# Mutating a minibinder against a Pararobbsia DUF192 protein

The surface covered by this minibinder consisted of an exposed β-strand, a neighboring helix and the loops around them, all part of a DUF192 domain-containing protein from Pararobbsia. The 63-residue binder paired one of its own strands with the target's strand and laid the preceding loop against the helix.

Target sequence: MPANFKKKGEFPSVTLTVNSIKIAAEVAATQPDREQGLMFRASLGKNEGMLFVFDEIAYHCFWMKNTEIPLSIAYITDNGTITDIQEMAAETEDNHCPTQGGKYAIEMAKGWFTANGIKPGMQMQGLPR

Starting binder: EDDYLNSGAAITILPLDEEKGIYLVTVRKRGKLVKFIVEIPASKLGEDPVEIILKAVKEFKKQ

The two are predicted to dock like this:
């Protein structure tokens, strides 16, 4: 792990809500933080994840290199609408791209969205502007 | 490329002019954040641009 990588607890955090379920999310809002993502994390706690905040509405594509746990990603528009949800296998270099441009993405443990009844079209509340 | 820098958000595809198929692509290449333009061929403007752009990224990274 690079010495300049942030450890758990060193990212800003936010409480998000979707389908009446609260998420404790770490926030990756700078280019280095977004590129680090959840690299080298051995686990996520219950209802914990990482919110990616971008500066522009675009197709923001993700991969799972050096990401030791499998994840689910939800792509989110600037208005807070979830557009699609994808499953991402640990330690893979496939590009995962949204189906439309957006300003946010949130990564949760694999299967979290399905287990909590979260589907495209739902609204994420609490997003930082 | 750099194993330590590419685990989260890896590629940004910013539409500059969707009607003309012009996109600004941002990637990490050899430790540097670089930007380049992709222009979708006129014959493919009705198709999903992401697959065409990802192919262009693969070629760009080989340079």
């Amino acid at each position: 792990m690079p010495a300049n990588f942030k450890k758990k607890g060193e990212f800003p955090s936010v409480t998000l809500t979707v389908n009446s379920i609260k998420i404790a999310a770490e926030v990756a809002a700078t280019q280095p933080d977004r590129e680090q993502g959840l690299m080298f994390r051995a686990s996520l706690g219950k209802n914990e994840g990482m919110l990616f905040v971008f500066d522009e509405i675009a197709y923001h594509c993700f991969w799972m290199k050096n990401t030791e746990i499998p994840l689910s990603i939800a792509y989110i528009t600037d208005n807070g609408t979830i557009t699609d949800i994808q499953e991402m296998a640990a330690e893979t270099e496939d590009n995962h791209c949204p189906t439309q441009g957006g300003k946010y993405a949130i990564e949760m443990a694999k299967g979290w969205f399905t287990a909590n009844g979260i589907k495209p079209g739902m609204q994420m509340q609490g997003l930082p502007r | 490329e750099d194993d330590y820098l590419n685990s989260g958000a890896a590629i940004t595809i910013l539409p500059l002019d969707e009607e003309k198929g012009i996109y600004l692509v941002t990637v990490r290449k050899r430790g540097k954040l670089v930007k380049f333009i992709v222009e979708i061929p006129a014959s493919k403007l009705g198709e999903d641009p992401v697959e065409i752009i990802l192919k262009a990224v693969k070629e760009f990274k080989k340079q």

Nothing was measured experimentally; all structures and binding effects were computed. A script chose the mutations, always in the binder, and each mutant was compared with the template, the best design up to that point.

## Isoleucine 11 to phenylalanine, leucine 14 to tyrosine

With Phe11 and Tyr14 in place, the mutant was predicted to engage the target less well than the template. Phe11 kept its backbone hydrogen bond to target Cys61 and added packing against Cys61, Asn95 and Cys97, while Tyr14 met the same residues as leucine. However, binder Ser7 and Gly8 lost hydrogen bonds to the target's helix, so the extra bulk may have shifted the loop. Neither mutation was kept.

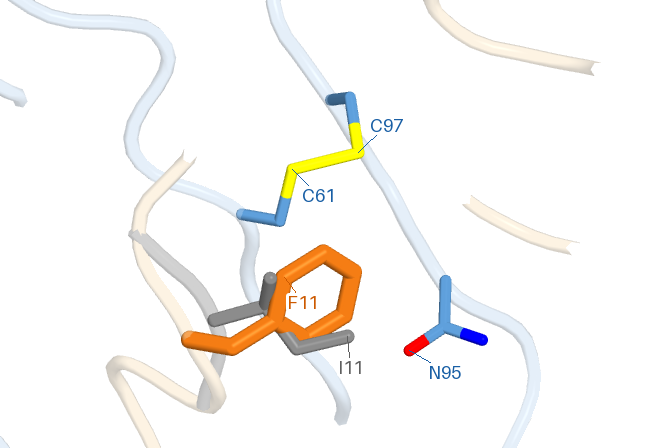
Isoleucine 11 to phenylalanine, with the old side chain in gray, the new one in orange and target Cys61, Asn95 and Cys97 in blue. Dashes in these pictures mark polar contacts in a single prediction; the text counts only contacts that most of the models share.

## Asparagine 6 to valine, leucine 54 to glutamate

The Val6 and Glu54 mutant showed a loss in computed affinity and was dropped. Leu54, on the binder's helix, had rested against target Asn95 and Cys97; glutamate offered only a hydrogen bond to Asn95. Val6 shifted its packing from target Trp63 to Glu35. Giving up nonpolar contact at position 54 was a plausible cost, though not an isolated one.

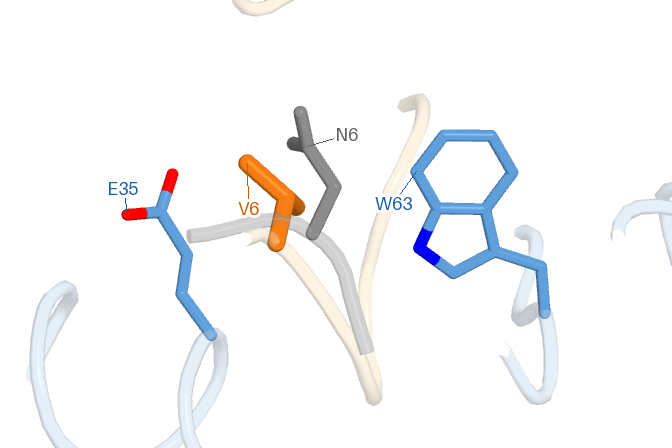
Asparagine 6 to valine, beside target Glu35 and Trp63.

## Tyrosine 4 to glutamate, serine 7 to threonine

Glu4 and Thr7 were evaluated together, and the prediction was neutral. Tyr4 had only grazed the target, whereas Glu4 lay against its Trp63 and made a backbone hydrogen bond to Lys65. Thr7, another small hydroxyl residue, preserved serine's packing against target Met39, but binder Gly8 lost its bond to Glu35. The template stayed unchanged.

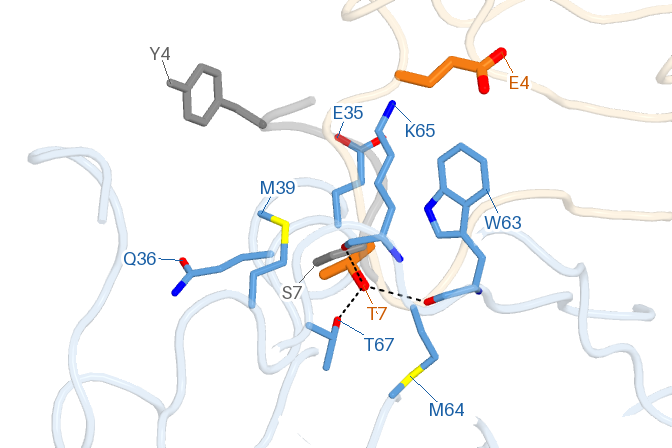
Serine 7 to threonine and tyrosine 4 to glutamate, near target Glu35, Met39, Trp63 and Lys65.

## Asparagine 6 to leucine

Predicted affinity with Leu6 was similar to the template's, and the mutation was not adopted. Like valine, leucine moved its packing to target Glu35 while keeping the backbone hydrogen bond to Trp63. This tolerance suggested that Glu54 had been the costlier half of the earlier pair.

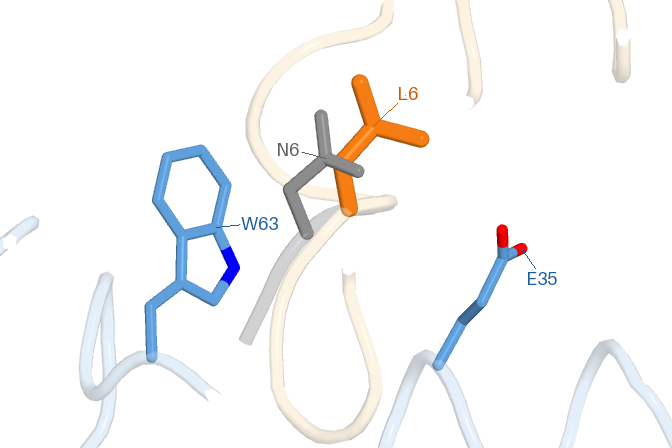
Asparagine 6 to leucine, with target Glu35 and Trp63.

## Alanine 10 to methionine, leucine 54 to asparagine

With Met10 and Asn54 in place, modelled binding was weaker, so both were discarded. Met10 retained the strand pairing with target Cys61 and reached Asn95. Asn54, like glutamate before it, exchanged leucine's packing for a hydrogen bond to target Asn95. Such bonds compete with water and often repay little, although methionine's size could also have contributed.

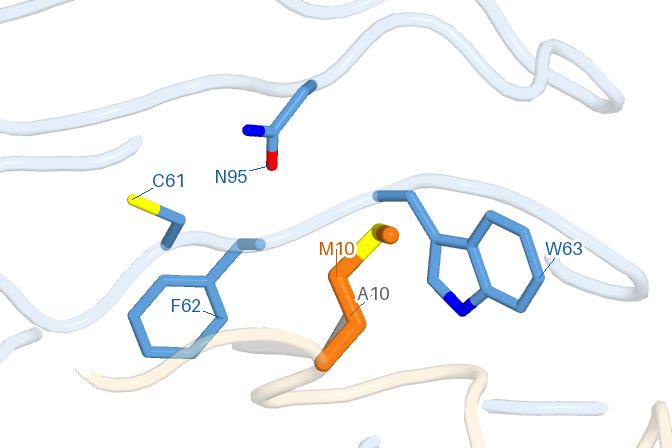
Alanine 10 to methionine, among target Cys61, Phe62, Trp63 and Asn95.

## Leucine 5 to asparagine

The Asn5 mutant showed essentially no change in predicted affinity and did not replace the template. Both leucine and asparagine merely brushed target Glu35, so there was apparently little side-chain contact to lose. Binder Ser7 gave up hydrogen bonds to the target's helix without evident penalty.

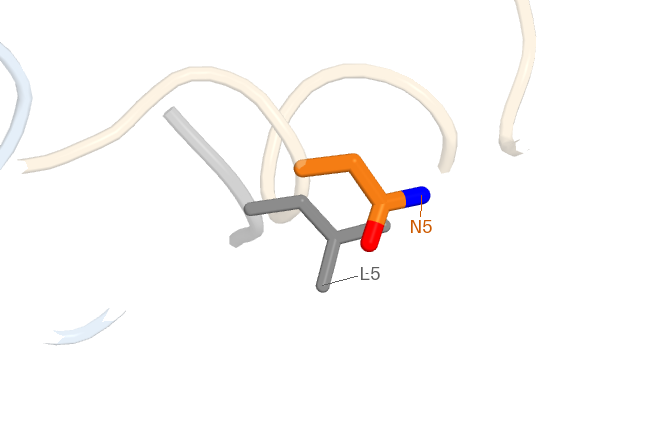
Leucine 5 to asparagine, with no target residue near enough to draw.

## Alanine 9 to asparagine, isoleucine 11 to alanine

For Asn9 combined with Ala11, the prediction was unfavorable, and the template stood. Asn9 kept alanine's contacts with target Arg34, Phe54 and Phe62 and added a hydrogen bond to the Cys61 backbone. Ala11 maintained the strand pairing, but binder Gly8 lost its bond to target Glu35. Burying a polar amide beside aromatic rings may have been costly, as may alanine's lower preference for strands.

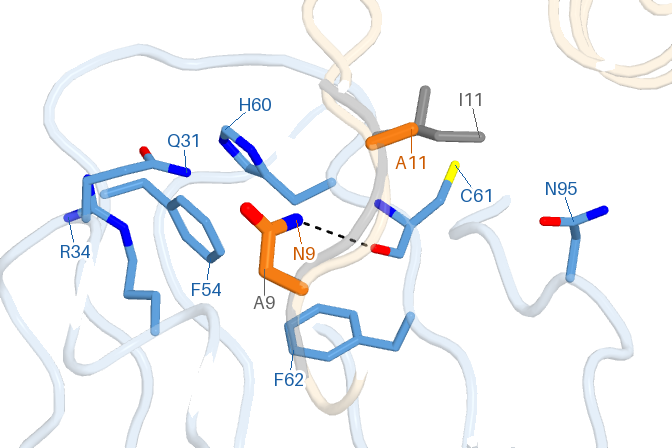
Alanine 9 to asparagine and isoleucine 11 to alanine, near target Arg34, Phe54, Cys61 and Phe62.

## Aspartate 3 to tyrosine, leucine 33 to serine

Computed affinity with Tyr3 and Ser33 was lower than the template's, and neither was retained. Asp3 had scarcely reached target Lys65 and Leu33 had leaned on Gln31; their replacements made no lasting contact. Binder Asn6 and Ser7 also lost their packing against target Trp63 and Met39, suggesting a disturbance beyond the mutated sites.

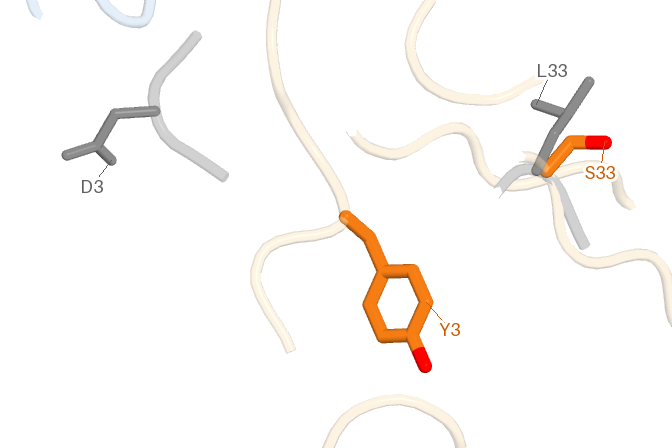
Aspartate 3 to tyrosine and leucine 33 to serine, with the old binder overlaid on the new pose and no target residue close enough to show.

## Leucine 5 to asparagine, alanine 9 to tryptophan

With Asn5 and Trp9 in place, the mutant was predicted to engage the target far better, and it became the template. Trp9 kept the backbone hydrogen bond to target Arg34 and spread across Gln31, Arg34, Glu35 and Phe54. A broad indole ring can cover both an aromatic neighbor and the carbon stems of long polar side chains. Asn5 made only glancing contacts and had been neutral alone, which pointed to tryptophan as the source of the gain.

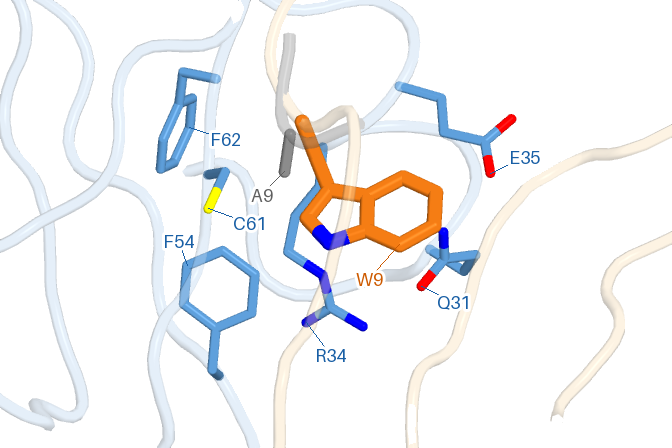
Alanine 9 to tryptophan, with target Gln31, Arg34, Glu35 and Phe54.

## Tryptophan 9 to serine, proline 15 to lysine

The Ser9 and Lys15 mutant showed a large loss in predicted affinity and was rejected. Serine still touched target Arg34 and Phe54 but no longer reached Gln31 or Glu35. Lys15 lost proline's contact with the ring of target Tyr59. Both mutations removed packing, so either could have contributed.

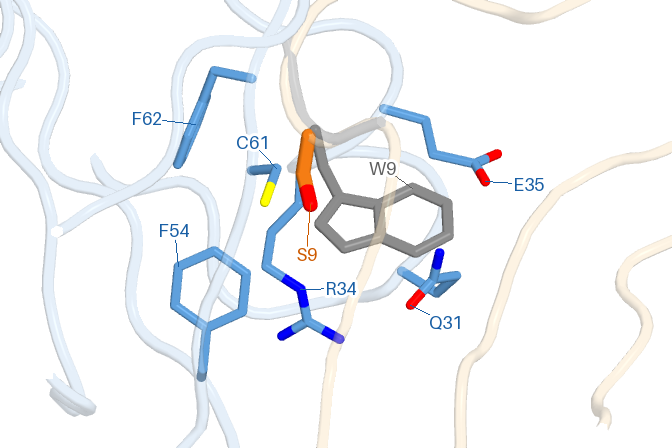
Tryptophan 9 to serine, beside target Gln31, Arg34, Glu35 and Phe54.

## Tryptophan 9 to asparagine

Asn9 was evaluated alone, and the prediction was strongly unfavorable. It gained contact with target Phe62 and a hydrogen bond to the Cys61 backbone, but surrendered the packing against Gln31 and Glu35. An added polar bond apparently could not replace the ring's coverage of the helix. Trp9 stayed.

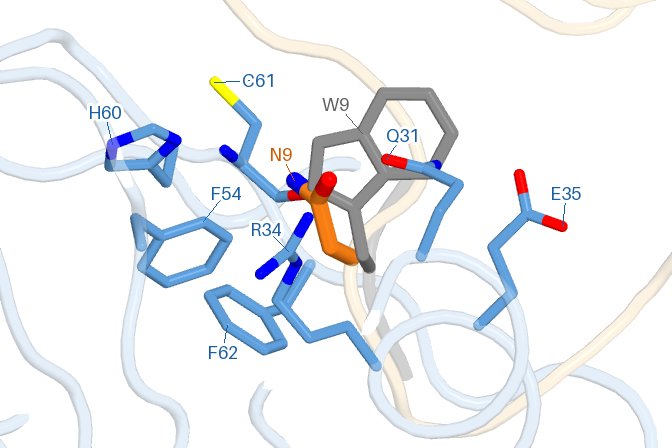
Tryptophan 9 to asparagine, among target Gln31, Arg34, Glu35, Phe54, Cys61 and Phe62.

## Asparagine 5 to leucine

With Leu5 restored, predicted affinity was higher, and this mutant became the template. Where asparagine had skimmed the surface, leucine settled against target Pro2, Phe5, Met39, Phe40 and Asn66, a mostly hydrophobic patch suited to its side chain. Binder Asn6 also gained hydrogen bonds to target Glu35 and Asn66.

Leucine and asparagine had been interchangeable here alongside Ala9. Trp9 may have positioned the loop so that leucine could reach the patch, which illustrates why a neutral substitution deserves retesting once its neighbors change.

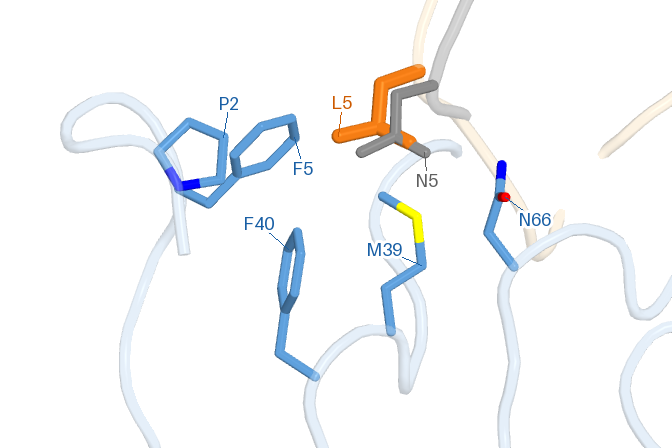
Asparagine 5 to leucine, with target Pro2, Phe5, Met39, Phe40 and Asn66.

## Leucine 5 to proline, glycine 8 to proline

With Pro5 and Pro8 in place, modelled binding was far weaker, and both were dropped. Pro8 added contacts with target Gln36, Gly37, Met39 and Phe52, but Pro5 left the hydrophobic patch, and binder Asn6 lost its bonds to target Glu35 and Asn66. Proline restricts backbone geometry, so the pair may have prevented the loop from adopting its preferred shape.

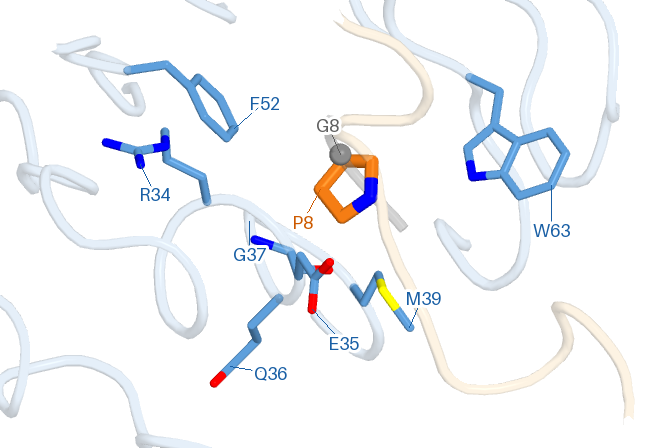
Glycine 8 to proline, near target Gln36, Gly37, Met39, Phe52 and Trp63.

## Lysine 61 to asparagine

The Asn61 mutant showed about the same computed affinity and was not carried forward. Lys61, near the end of the binder's helix, had only a marginal contact with target Trp63, and asparagine had no persistent one. The position appeared peripheral.

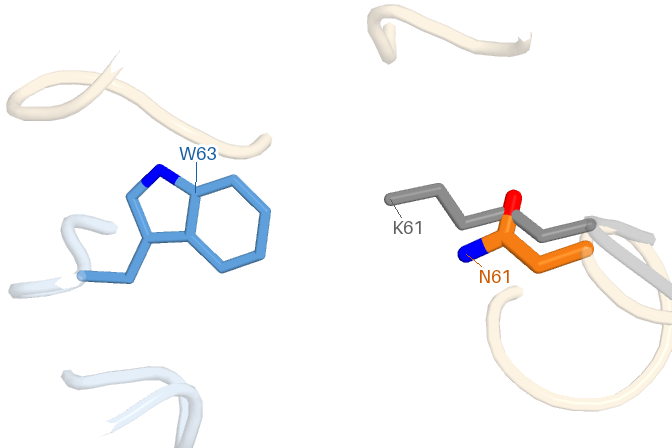
Lysine 61 to asparagine, with target Trp63.

## Alanine 10 to tryptophan, arginine 28 to serine

For Trp10 combined with Ser28, the prediction was strongly unfavorable, leaving the template in place. Trp10 added packing and a hydrogen bond at target Asn95, while Ser28 replaced arginine's salt bridge to target Glu35 with a hydrogen bond and packing. Binder Leu5 lost touch with target Pro2, Phe5 and Met39. The missing charge pair, a loop displaced by the added bulk, or both could have been responsible.

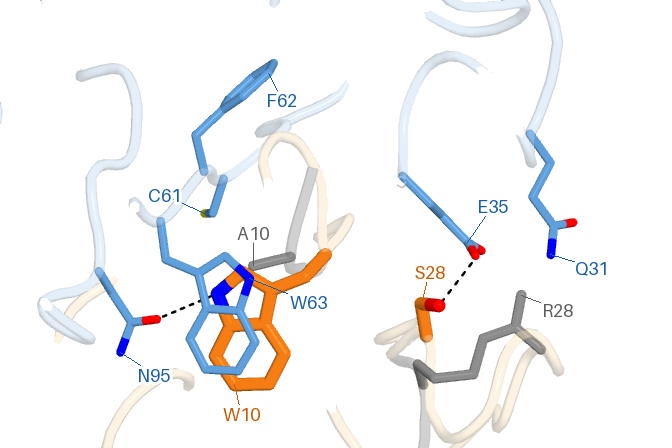
Alanine 10 to tryptophan and arginine 28 to serine, near target Glu35, Phe62, Trp63 and Asn95.

## Isoleucine 13 to leucine

Predicted affinity with Leu13 was far lower than the template's, so isoleucine remained. Both residues paired with the backbone of target Tyr59 and packed against it, leaving the result unexplained by contacts. Isoleucine branches closer to the backbone and generally favors strands, which may have mattered here.

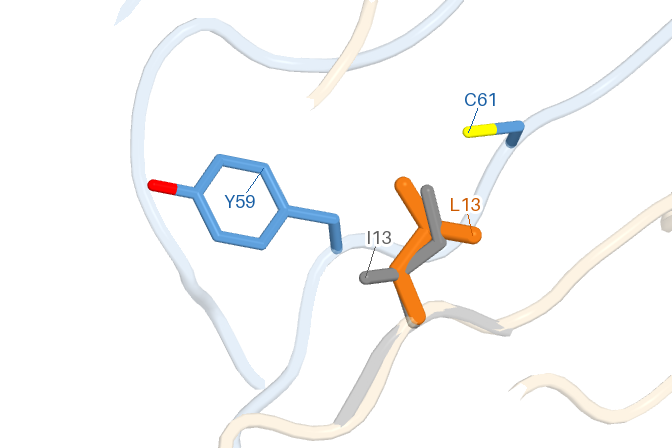
Isoleucine 13 to leucine, beside target Tyr59 and Cys61.

## Alanine 10 to histidine, leucine 14 to tryptophan

With His10 and Trp14 in place, the mutant was predicted to bind far less well and was discarded. His10 gained a hydrogen bond to target Asn95 but lost contact with Phe62, and Trp14 reached target Glu56 as well as Ala58. Meanwhile, binder Leu5 came away from target Met39, Phe40 and Asn66. Again, enlarging the strand's side chains seemed to cost contacts in the loop.

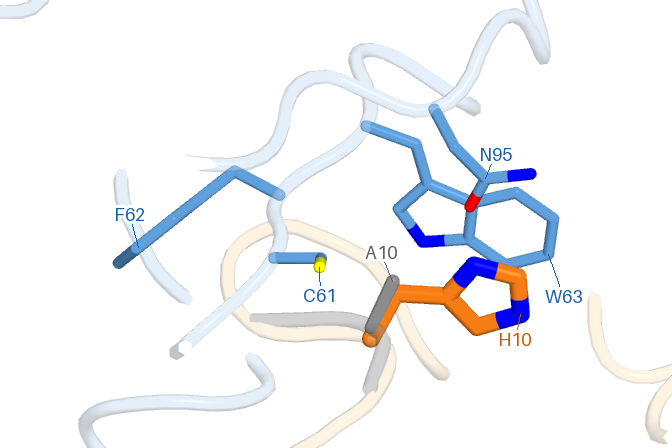
Alanine 10 to histidine, among target Cys61, Phe62, Trp63 and Asn95.

## Asparagine 6 to tyrosine, alanine 10 to serine

The Tyr6 and Ser10 mutant showed no appreciable change in predicted affinity, and the template was retained. Tyr6 traded a hydrogen bond to target Glu35 for packing against Trp63. Ser10 preserved alanine's contacts and added hydrogen bonds to target Cys61 and Asn95. Its small size probably let it fit without unseating binder Leu5.

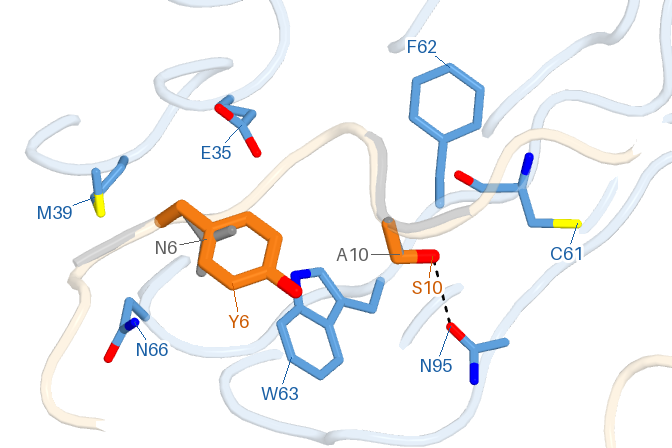
Alanine 10 to serine and asparagine 6 to tyrosine, near target Glu35, Cys61, Trp63, Asn66 and Asn95.

## The final design

The best design was the template carrying Trp9 and the restored Leu5. It differed from the start only by alanine 9 to tryptophan, yet was predicted to bind far better, with a confidently modelled interface.

Final binder: EDDYLNSGWAITILPLDEEKGIYLVTVRKRGKLVKFIVEIPASKLGEDPVEIILKAVKEFKKQ

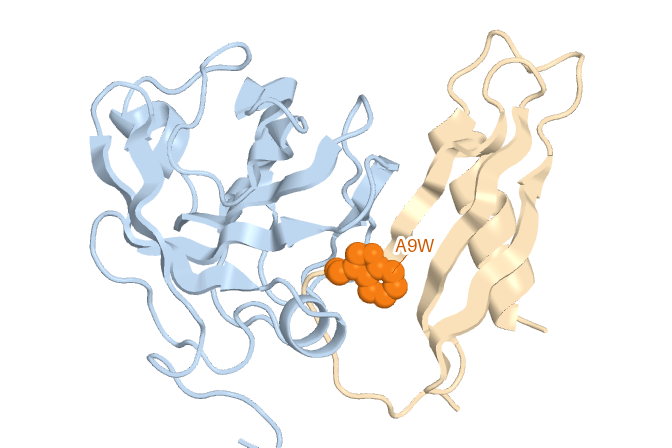
The final complex, with the target in pale blue, the binder in pale orange and the side chain from alanine 9 to tryptophan as orange spheres.

## What the target wants from a binder

The predictions favored a binder strand paired with target Tyr59 and Cys61, preceded by a well-anchored loop. The clearest preferences were tryptophan at binder position 9, covering the target's helix and Phe54; leucine at 5 alongside that tryptophan, filling the patch around target Phe5 and Met39; and isoleucine rather than leucine at 13. Position 6 accepted varied side chains.

Evidence from paired mutations was less certain. It favored a small residue at binder position 10, glycine at 8, arginine at 28 opposite target Glu35, and nonpolar packing from Pro15, Leu33 and Leu54. It argued against prolines in the loop, bulky replacements at 10, 11 and 14, and exchanging hydrophobic contact for extra hydrogen bonds.